A phenylalanine in a loop of the target, close to a proline and a leucine, was the most distinctive feature of this site, which also took in a strand edge and neighbouring helices. The target was a putative bacterial pre-16S rRNA nuclease, and the binder an antibody Fv. All structures and binding effects were predicted by computation, and none was measured.

Target sequence: MRILGLDLGSKTIGVAVSDPLGFTAQGLTTVRRTNKEKDIAEIKKFCDEYDAKVIVIGLPKNMNGTIGPSGEIAMAFGKVIEEELNVEVKFWDERLTTVAAHKAMLEADLSRNKRKKIVDKVASTYILQGYLDMISRK

Starting antibody: VH: EVQLVESGGGLVQPGGSLRLSCAASGFDFILYNIHWVRQAPGKGLEWVASINLLFRKIYYADSVKGRFTISADTSKNTAYLQMNSLRAEDTAVYYCARGDIFSPDHPSDYWGQGTLVTVSS VL: DIQMTQSPSSLSASVGDRVTITCRASQSFSYELAWYQQKPGKAPKLLIYSATTLQSGVPSRFSGSRSGTDFTLTISSLQPEDFATYYCQQDLGIFWTFGQGTKVEIK

Structure prediction before any mutation:
Amino acid sequence: MRILGLDLGSKTIGVAVSDPLGFTAQGLTTVRRTNKEKDIAEIKKFCDEYDAKVIVIGLPKNMNGTIGPSGEIAMAFGKVIEEELNVEVKFWDERLTTVAAHKAMLEADLSRNKRKKIVDKVASTYILQGYLDMISRK
Amino acid sequence: EVQLVESGGGLVQPGGSLRLSCAASGFDFILYNIHWVRQAPGKGLEWVASINLLFRKIYYADSVKGRFTISADTSKNTAYLQMNSLRAEDTAVYYCARGDIFSPDHPSDYWGQGTLVTVSS
Amino acid sequence: DIQMTQSPSSLSASVGDRVTITCRASQSFSYELAWYQQKPGKAPKLLIYSATTLQSGVPSRFSGSRSGTDFTLTISSLQPEDFATYYCQQDLGIFWTFGQGTKVEIK
């Protein structure tokens, strides 16, 4: 059983999957959003392919920890996924996923523009890796 | 052009230490896993250690755990294998190889040429 | 324990022979399996990935197949340049496992 990670954007959904041993997140693809039914159908294809019963969704929060409009949209989408796909959805605070990635990029001495490109490319991977790291401590 | 170049091999006495380097070029180093694989004379390939550079996740084979340390300097595009408490059975050619963290269906097609480590009195 | 059991350990064959090498995975994990060729003094060269997909530039006489956790490399008509050692490899992401190797010798 593998775990999926989702980065919900306004125009795209970033998709990641756990490796077979659950140690690291692997980037999979970016789904272009069209409508709710098609977006859910695309996610279902990955759930079926990887036999995923758990989906981790990034949850944007305000710096004070409260849920804003983007977080409410993510939570609403997560409820639809649970109901339509019969999977367990976990939300992952996006503020919690960047520490190790920032450390690695600062060690690499990358320019701000290059760091932004890497973060944009791996956003769903950061979300899923944060969750995998948390469950490995238990 | 993708390249991986190992260096730092040589002759060392049992109980000694040696540090291997894997210099990488031609690709976005931080977006790959780096793997060390060794091959004793006349023997098969044995996986030694790996590092995921983006998240700094590190794993070792049981045969080297506690004695070897994998690390990387992403500003120099170089991975390292610090080998301590060396034993005769560590004598091998040491290869580095890369693995793409975004293409799980395509294993490593790029290996270095290897560096020989000889552990002998 | 994750293990790849490769057989045979060695074989002798003539040019033109059909050669078959097998690997068995010890557990039902991802089937990201690769086959490598290695000649003396050289790094391994990728032949097959994803169990069945031929790497670019590799001759079509090489093929891979899978049945459950059993994986097979076939050389349909052995050529002089195919005398080498062959390894299967399972890629579990950050963790790698190799078979013991199969030495193919000319007879």

Residues marked heavy or light belong to the antibody, and all others to the target. Numbering runs sequentially along each chain. In the starting model, heavy CDR-H1 and CDR-H2 lay against the helices, CDR-H3 paired with the backbone of Gly27, and the light chain covered the loop bearing Pro20, Leu21 and Phe23.

The first variant, heavy Leu31Tyr, replaced a CDR-H1 leucine that only grazed Ile118, Lys121 and Val122. Predicted affinity fell, and the starting design was retained. The tyrosine could not be placed with confidence, so the contacts offered no explanation, although its ring may have been too bulky beside the helix.

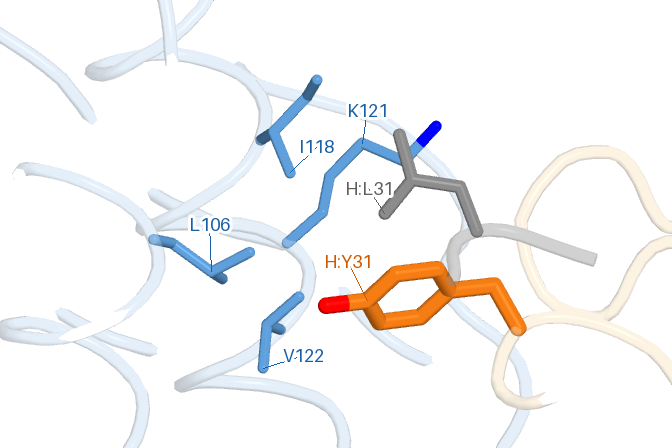
Heavy Leu31Tyr is shown near Ile118, Lys121 and Val122, with the old side chain gray, the new one orange and target residues blue. Dashes in these pictures mark polar contacts in a single prediction; some don't hold up in repeat predictions, and the text doesn't count them.

Heavy Phe102Leu altered a CDR-H3 residue that rested on Gly27, Lys121 and Val122. Predicted affinity rose sharply, making this the best design so far. The leucine packed against Ile118, Lys121 and Val122, and its backbone hydrogen-bonded to Lys121. Heavy Asp28 and heavy Leu31 also reached Leu110, while heavy Arg56 lost its salt bridge to Glu107. A smaller, branched side chain probably fitted the helix better than a flat ring and let CDR-H1 resettle.

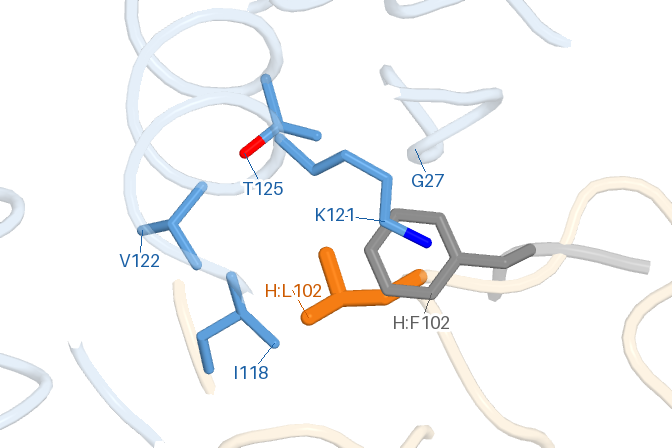
Heavy Phe102Leu is shown with Gly27, Ile118, Lys121, Val122 and Thr125.

Heavy Leu31Met was then combined with heavy Tyr59Phe. The leucine now lay on Leu110 and Ile118, and the CDR-H2 tyrosine on Phe23. Predicted affinity was essentially unchanged, and neither substitution was kept. Methionine exchanged Leu110 for Val122, and the phenylalanine still met Phe23, suggesting that a flexible hydrophobic chain was tolerated at the first position and the hydroxyl dispensable at the second.

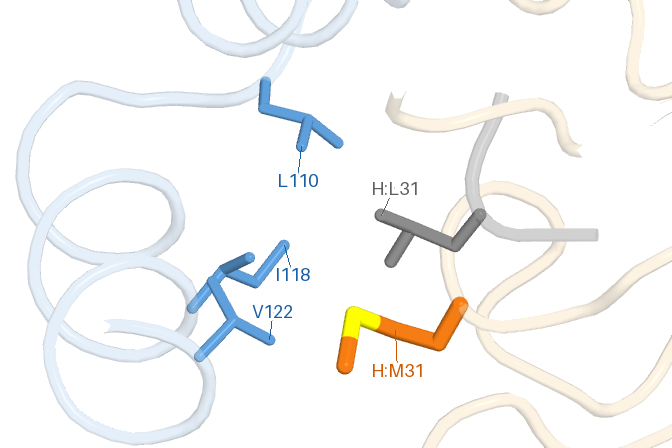
Heavy Leu31Met is shown beside Leu110, Ile118 and Val122.

In heavy Leu31Pro, the same leucine on Leu110 and Ile118 gave way to proline. A steep fall in predicted affinity followed, and the leucine stayed. Proline touched only Ile118, and heavy Leu102 lost both its packing there and its hydrogen bond to Lys121. The short, rigid residue may have reshaped CDR-H1 and unsettled the adjacent CDR-H3.

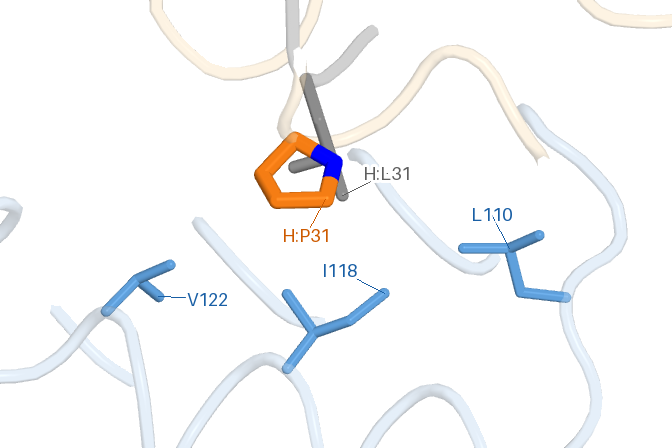
Heavy Leu31Pro is shown with Leu110, Ile118 and Val122.

The next variant paired light Glu32Tyr with light Ile94His. The CDR-L1 glutamate formed a salt bridge with Arg2, and the CDR-L3 isoleucine packed on Phe23 and Thr24. Predicted affinity dropped heavily, and the pair was discarded. Tyrosine offered Arg2 only a neutral hydrogen bond, while histidine lay against Leu21 and Phe23. Either the lost charge pairing or a polar ring on a hydrophobic loop could have been responsible.

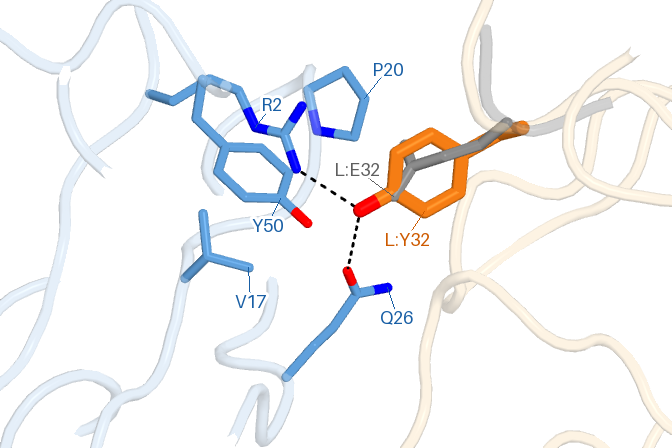
Light Glu32Tyr is shown among Arg2, Val17, Pro20, Gln26 and Tyr50.

Heavy Phe55His and light Tyr31His were introduced together. The CDR-H2 phenylalanine sat on Thr125, Tyr126 and Gln129, and the CDR-L1 tyrosine hydrogen-bonded to Arg2. With both in place predicted affinity rose, and the variant became the best design so far. Heavy His55 preserved the packing and added a hydrogen bond to Thr125, whereas light His31 made no stable contact. A polar ring plausibly suited this partly polar helix face, though neither substitution was tested alone.

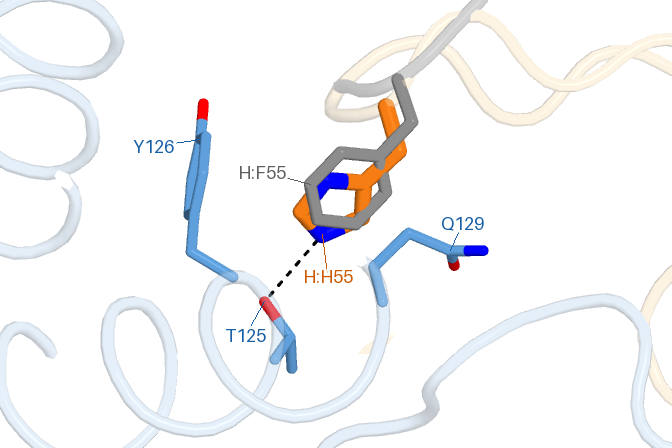
Heavy Phe55His is shown against Thr125, Tyr126 and Gln129.

Heavy Leu54Ile, at a CDR-H2 residue touching Tyr126, was accompanied by heavy Tyr59Phe, again over Phe23. Predicted affinity held level, so the best design so far stood. Isoleucine reached Met105 and Val122 as well and made a backbone hydrogen bond to Tyr126, while phenylalanine kept the Phe23 contact. Wider contact evidently did not guarantee a predicted gain.

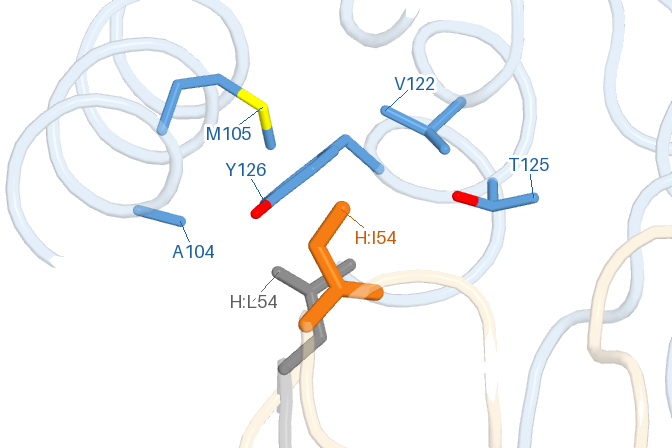
Heavy Leu54Ile is shown with Ala104, Met105, Val122, Thr125 and Tyr126.

Within CDR-H3, heavy Ile101Tyr and heavy Pro104Val replaced an isoleucine paired with the Gly27 backbone and a proline resting on Leu28. The result was a fall in predicted affinity, and both were dropped. Tyrosine kept the pairing and reached Thr125, and valine added a backbone hydrogen bond to Leu28. These contacts did not account for the fall, but removing proline may have loosened the loop.

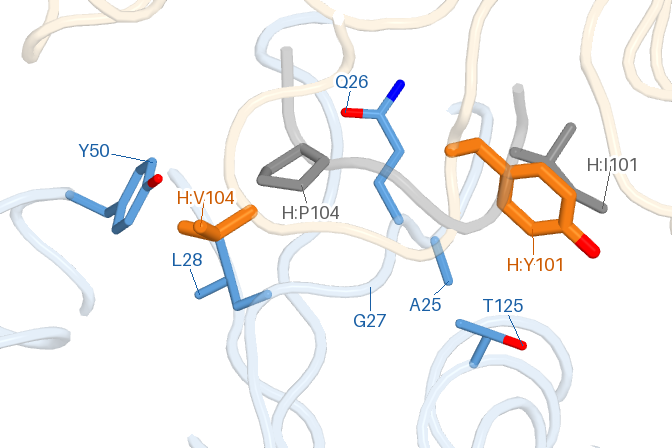
Heavy Pro104Val and heavy Ile101Tyr are shown near Gln26, Gly27, Leu28 and Thr125.

Another variant combined light Ser30Asp, light Leu92Lys and light Phe95Leu. The serine brushed Arg2, the leucine covered Pro20 and Leu21, and the phenylalanine lay on Leu21. Predicted affinity declined, and none was retained. Aspartate gained a salt bridge to Arg2 and the other replacements kept their partners, but light Phe29 lost Pro20. Placing a charge and a smaller side chain on the hydrophobic loop may have outweighed the new ion pair.

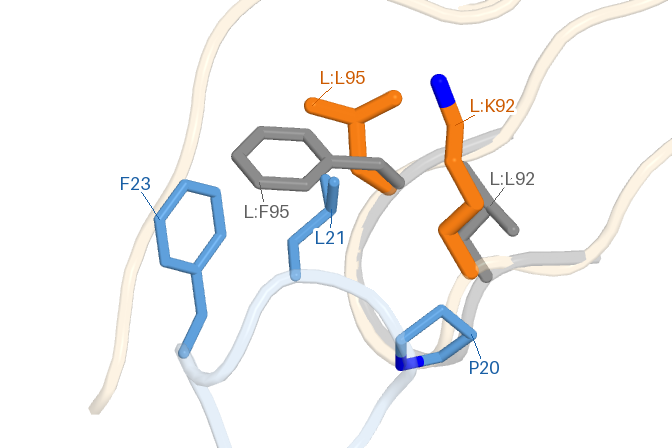
Light Leu92Lys and light Phe95Leu are shown beside Pro20, Leu21 and Phe23.

Heavy Gly99Arg, heavy Ser103Asp and heavy Asp105Arg changed CDR-H3 positions that were scarcely engaged, with only the serine grazing Gly27. This time predicted affinity rose, and all three passed into the best design so far. Heavy Arg105 formed a salt bridge with Glu49, heavy Asp103 paired with the Gly27 backbone, and heavy Arg99 just reached Gln26. Heavy Pro104 also gained Val17. Complementary charge and fuller strand pairing were likely reasons, although the contributions could not be separated.

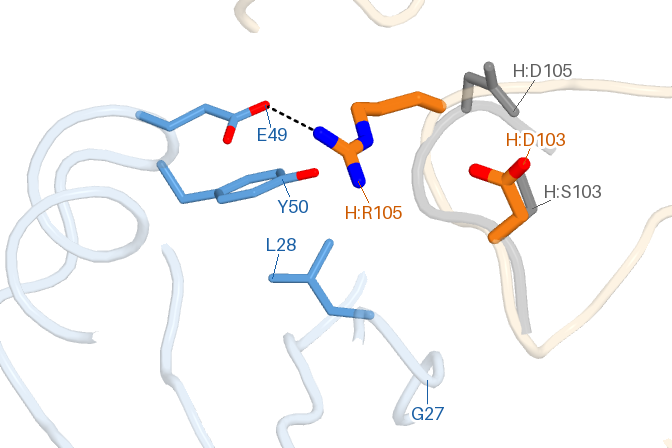
Heavy Asp105Arg and heavy Ser103Asp are shown with Gly27, Leu28, Glu49 and Tyr50.

Heavy Asp28Trp was tried with light Phe29Val and light Phe95Tyr. The CDR-H1 aspartate touched Leu110 and formed a salt bridge with Lys114, light Phe29 covered Pro20 and Leu21, and light Phe95 met Leu21. The combination lowered predicted affinity and was set aside. Tryptophan spread over Ala108, Leu110 and Lys114 without the salt bridge, valine made no lasting contact, and tyrosine remained on Leu21. The lost ion pair and the thinner cover over the loop were both plausible causes.

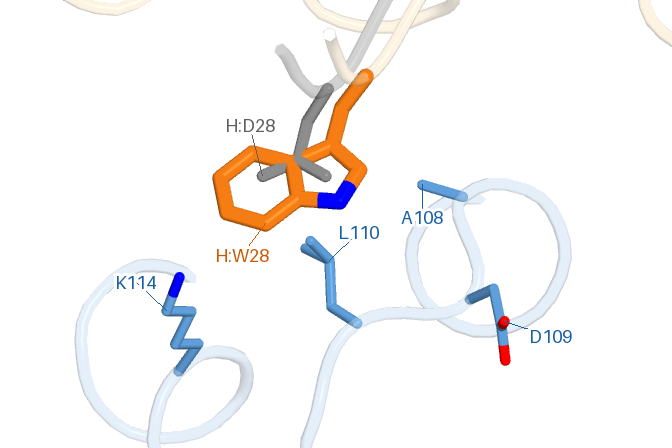
Heavy Asp28Trp is shown near Ala108, Asp109, Leu110 and Lys114.

Heavy Leu54Tyr and light Ile94Val replaced residues packed on Tyr126 and on Phe23 and Thr24, respectively. Predicted affinity fell markedly, and the originals were kept. Tyrosine added Val122 packing and a hydrogen bond to Tyr126, and valine retained both partners, while heavy Lys57 lost Gln129. The contacts did little to explain so large a fall, though the ring may have crowded the helices.

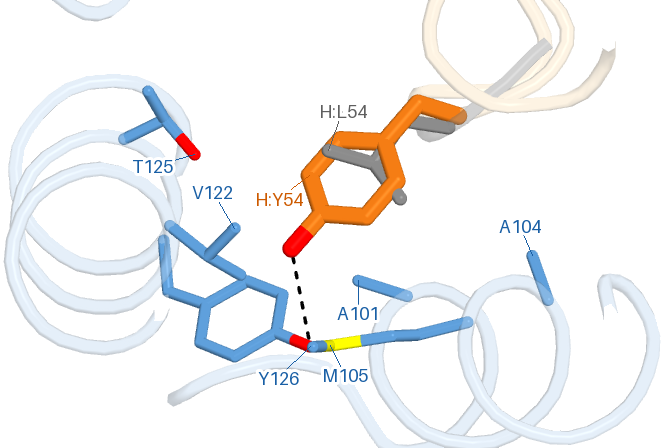
Heavy Leu54Tyr is shown among Ala104, Met105, Val122, Thr125 and Tyr126.

Heavy Leu54Ile returned alongside heavy Asn52Leu and heavy Ile101Val. Beforehand, the leucine touched Tyr126, the CDR-H2 asparagine skimmed Thr24, and the isoleucine paired with Gly27. There was a large fall in predicted affinity, and the variant was rejected. Heavy Leu52 packed on Thr24, heavy Ile54 again added Val122, and heavy Val101 kept its pairing, but light Ile94 lost Phe23. Since heavy Ile54 had been tolerated in an earlier background, the other substitutions were the likelier causes.

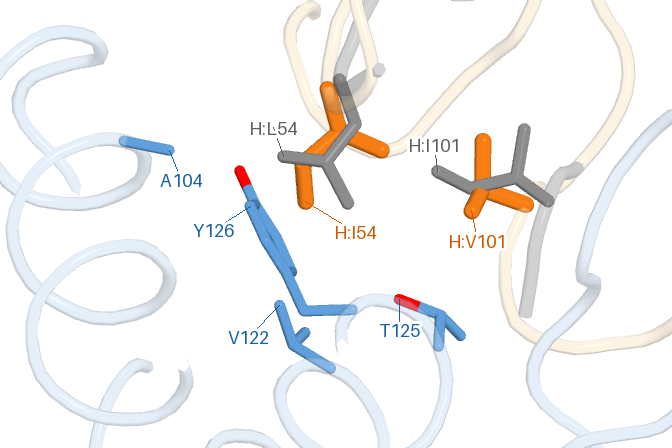
Heavy Leu54Ile and heavy Ile101Val are shown with Ala104, Val122, Thr125 and Tyr126.

Heavy Leu31Tyr was revisited with heavy Pro104Phe and light Gly93Ala. The leucine lay on Leu110 and Ile118, the proline on Val17, Gln26 and Leu28, and the CDR-L3 glycine near Asp19 and Gln26. Predicted affinity fell steeply, and nothing was carried forward. Tyrosine only skimmed the helices, and alanine packed on Gln26. Phenylalanine gave up Val17 and Leu28 and paired with Gly27, while heavy Asp103 lost that pairing. The added bulk probably disturbed the fit, but no single substitution could be blamed.

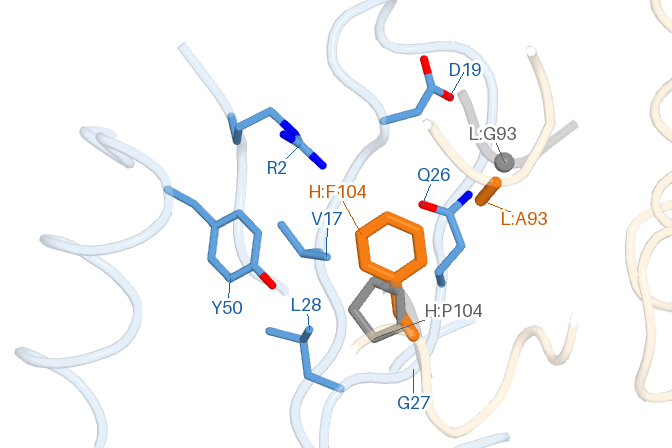
Heavy Pro104Phe and light Gly93Ala are shown near Val17, Asp19, Gln26, Gly27 and Leu28.

The best design overall carried heavy Phe55His, Gly99Arg, Phe102Leu, Ser103Asp and Asp105Arg, together with light Tyr31His. Its predicted affinity was far above that of the start, and its interface was modelled with confidence.

Final antibody: VH: EVQLVESGGGLVQPGGSLRLSCAASGFDFILYNIHWVRQAPGKGLEWVASINLLHRKIYYADSVKGRFTISADTSKNTAYLQMNSLRAEDTAVYYCARRDILDPRHPSDYWGQGTLVTVSS VL: DIQMTQSPSSLSASVGDRVTITCRASQSFSHELAWYQQKPGKAPKLLIYSATTLQSGVPSRFSGSRSGTDFTLTISSLQPEDFATYYCQQDLGIFWTFGQGTKVEIK

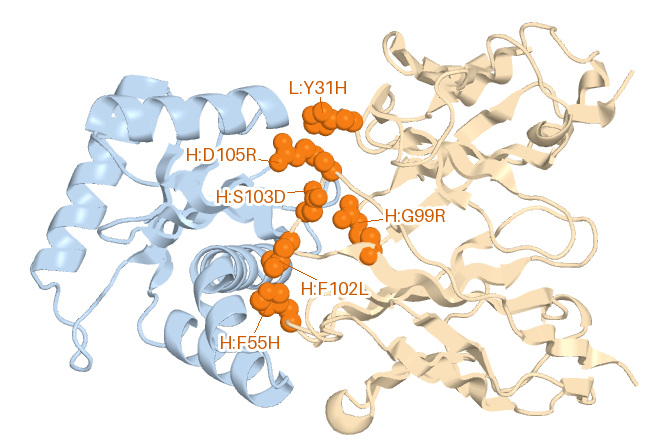
The final complex is shown with the target pale blue, the antibody pale orange and the side chains that differ from the start as orange spheres.

Against this target, the predictions favored aliphatic side chains on the helical patch formed by Leu110, Ile118 and Val122, with leucine at heavy 102 as the clearest single gain and leucine or methionine at heavy 31. Beside Thr125 and Tyr126, they favored histidine at heavy 55 and leucine or isoleucine at heavy 54. The strand edge was best met by backbone pairing from heavy 101 and 103, with proline at heavy 104. The Pro20, Leu21 and Phe23 loop appeared to need hydrophobic cover from light Phe29, Leu92, Ile94 and Phe95 and a ring at heavy 59.

Around these patches, the preferred model matched charges: heavy Asp28 to Lys114, heavy Lys57 to Asp133, heavy Arg105 to Glu49 and light Glu32 to Arg2. The predictions argued against tyrosine or proline at heavy 31 and phenylalanine at heavy 102. On the weaker evidence of combined substitutions, they also disfavored tyrosine at heavy 54, replacing heavy Pro104, breaking the salt bridges to Arg2 or Lys114, and putting smaller or polar side chains over the hydrophobic loop.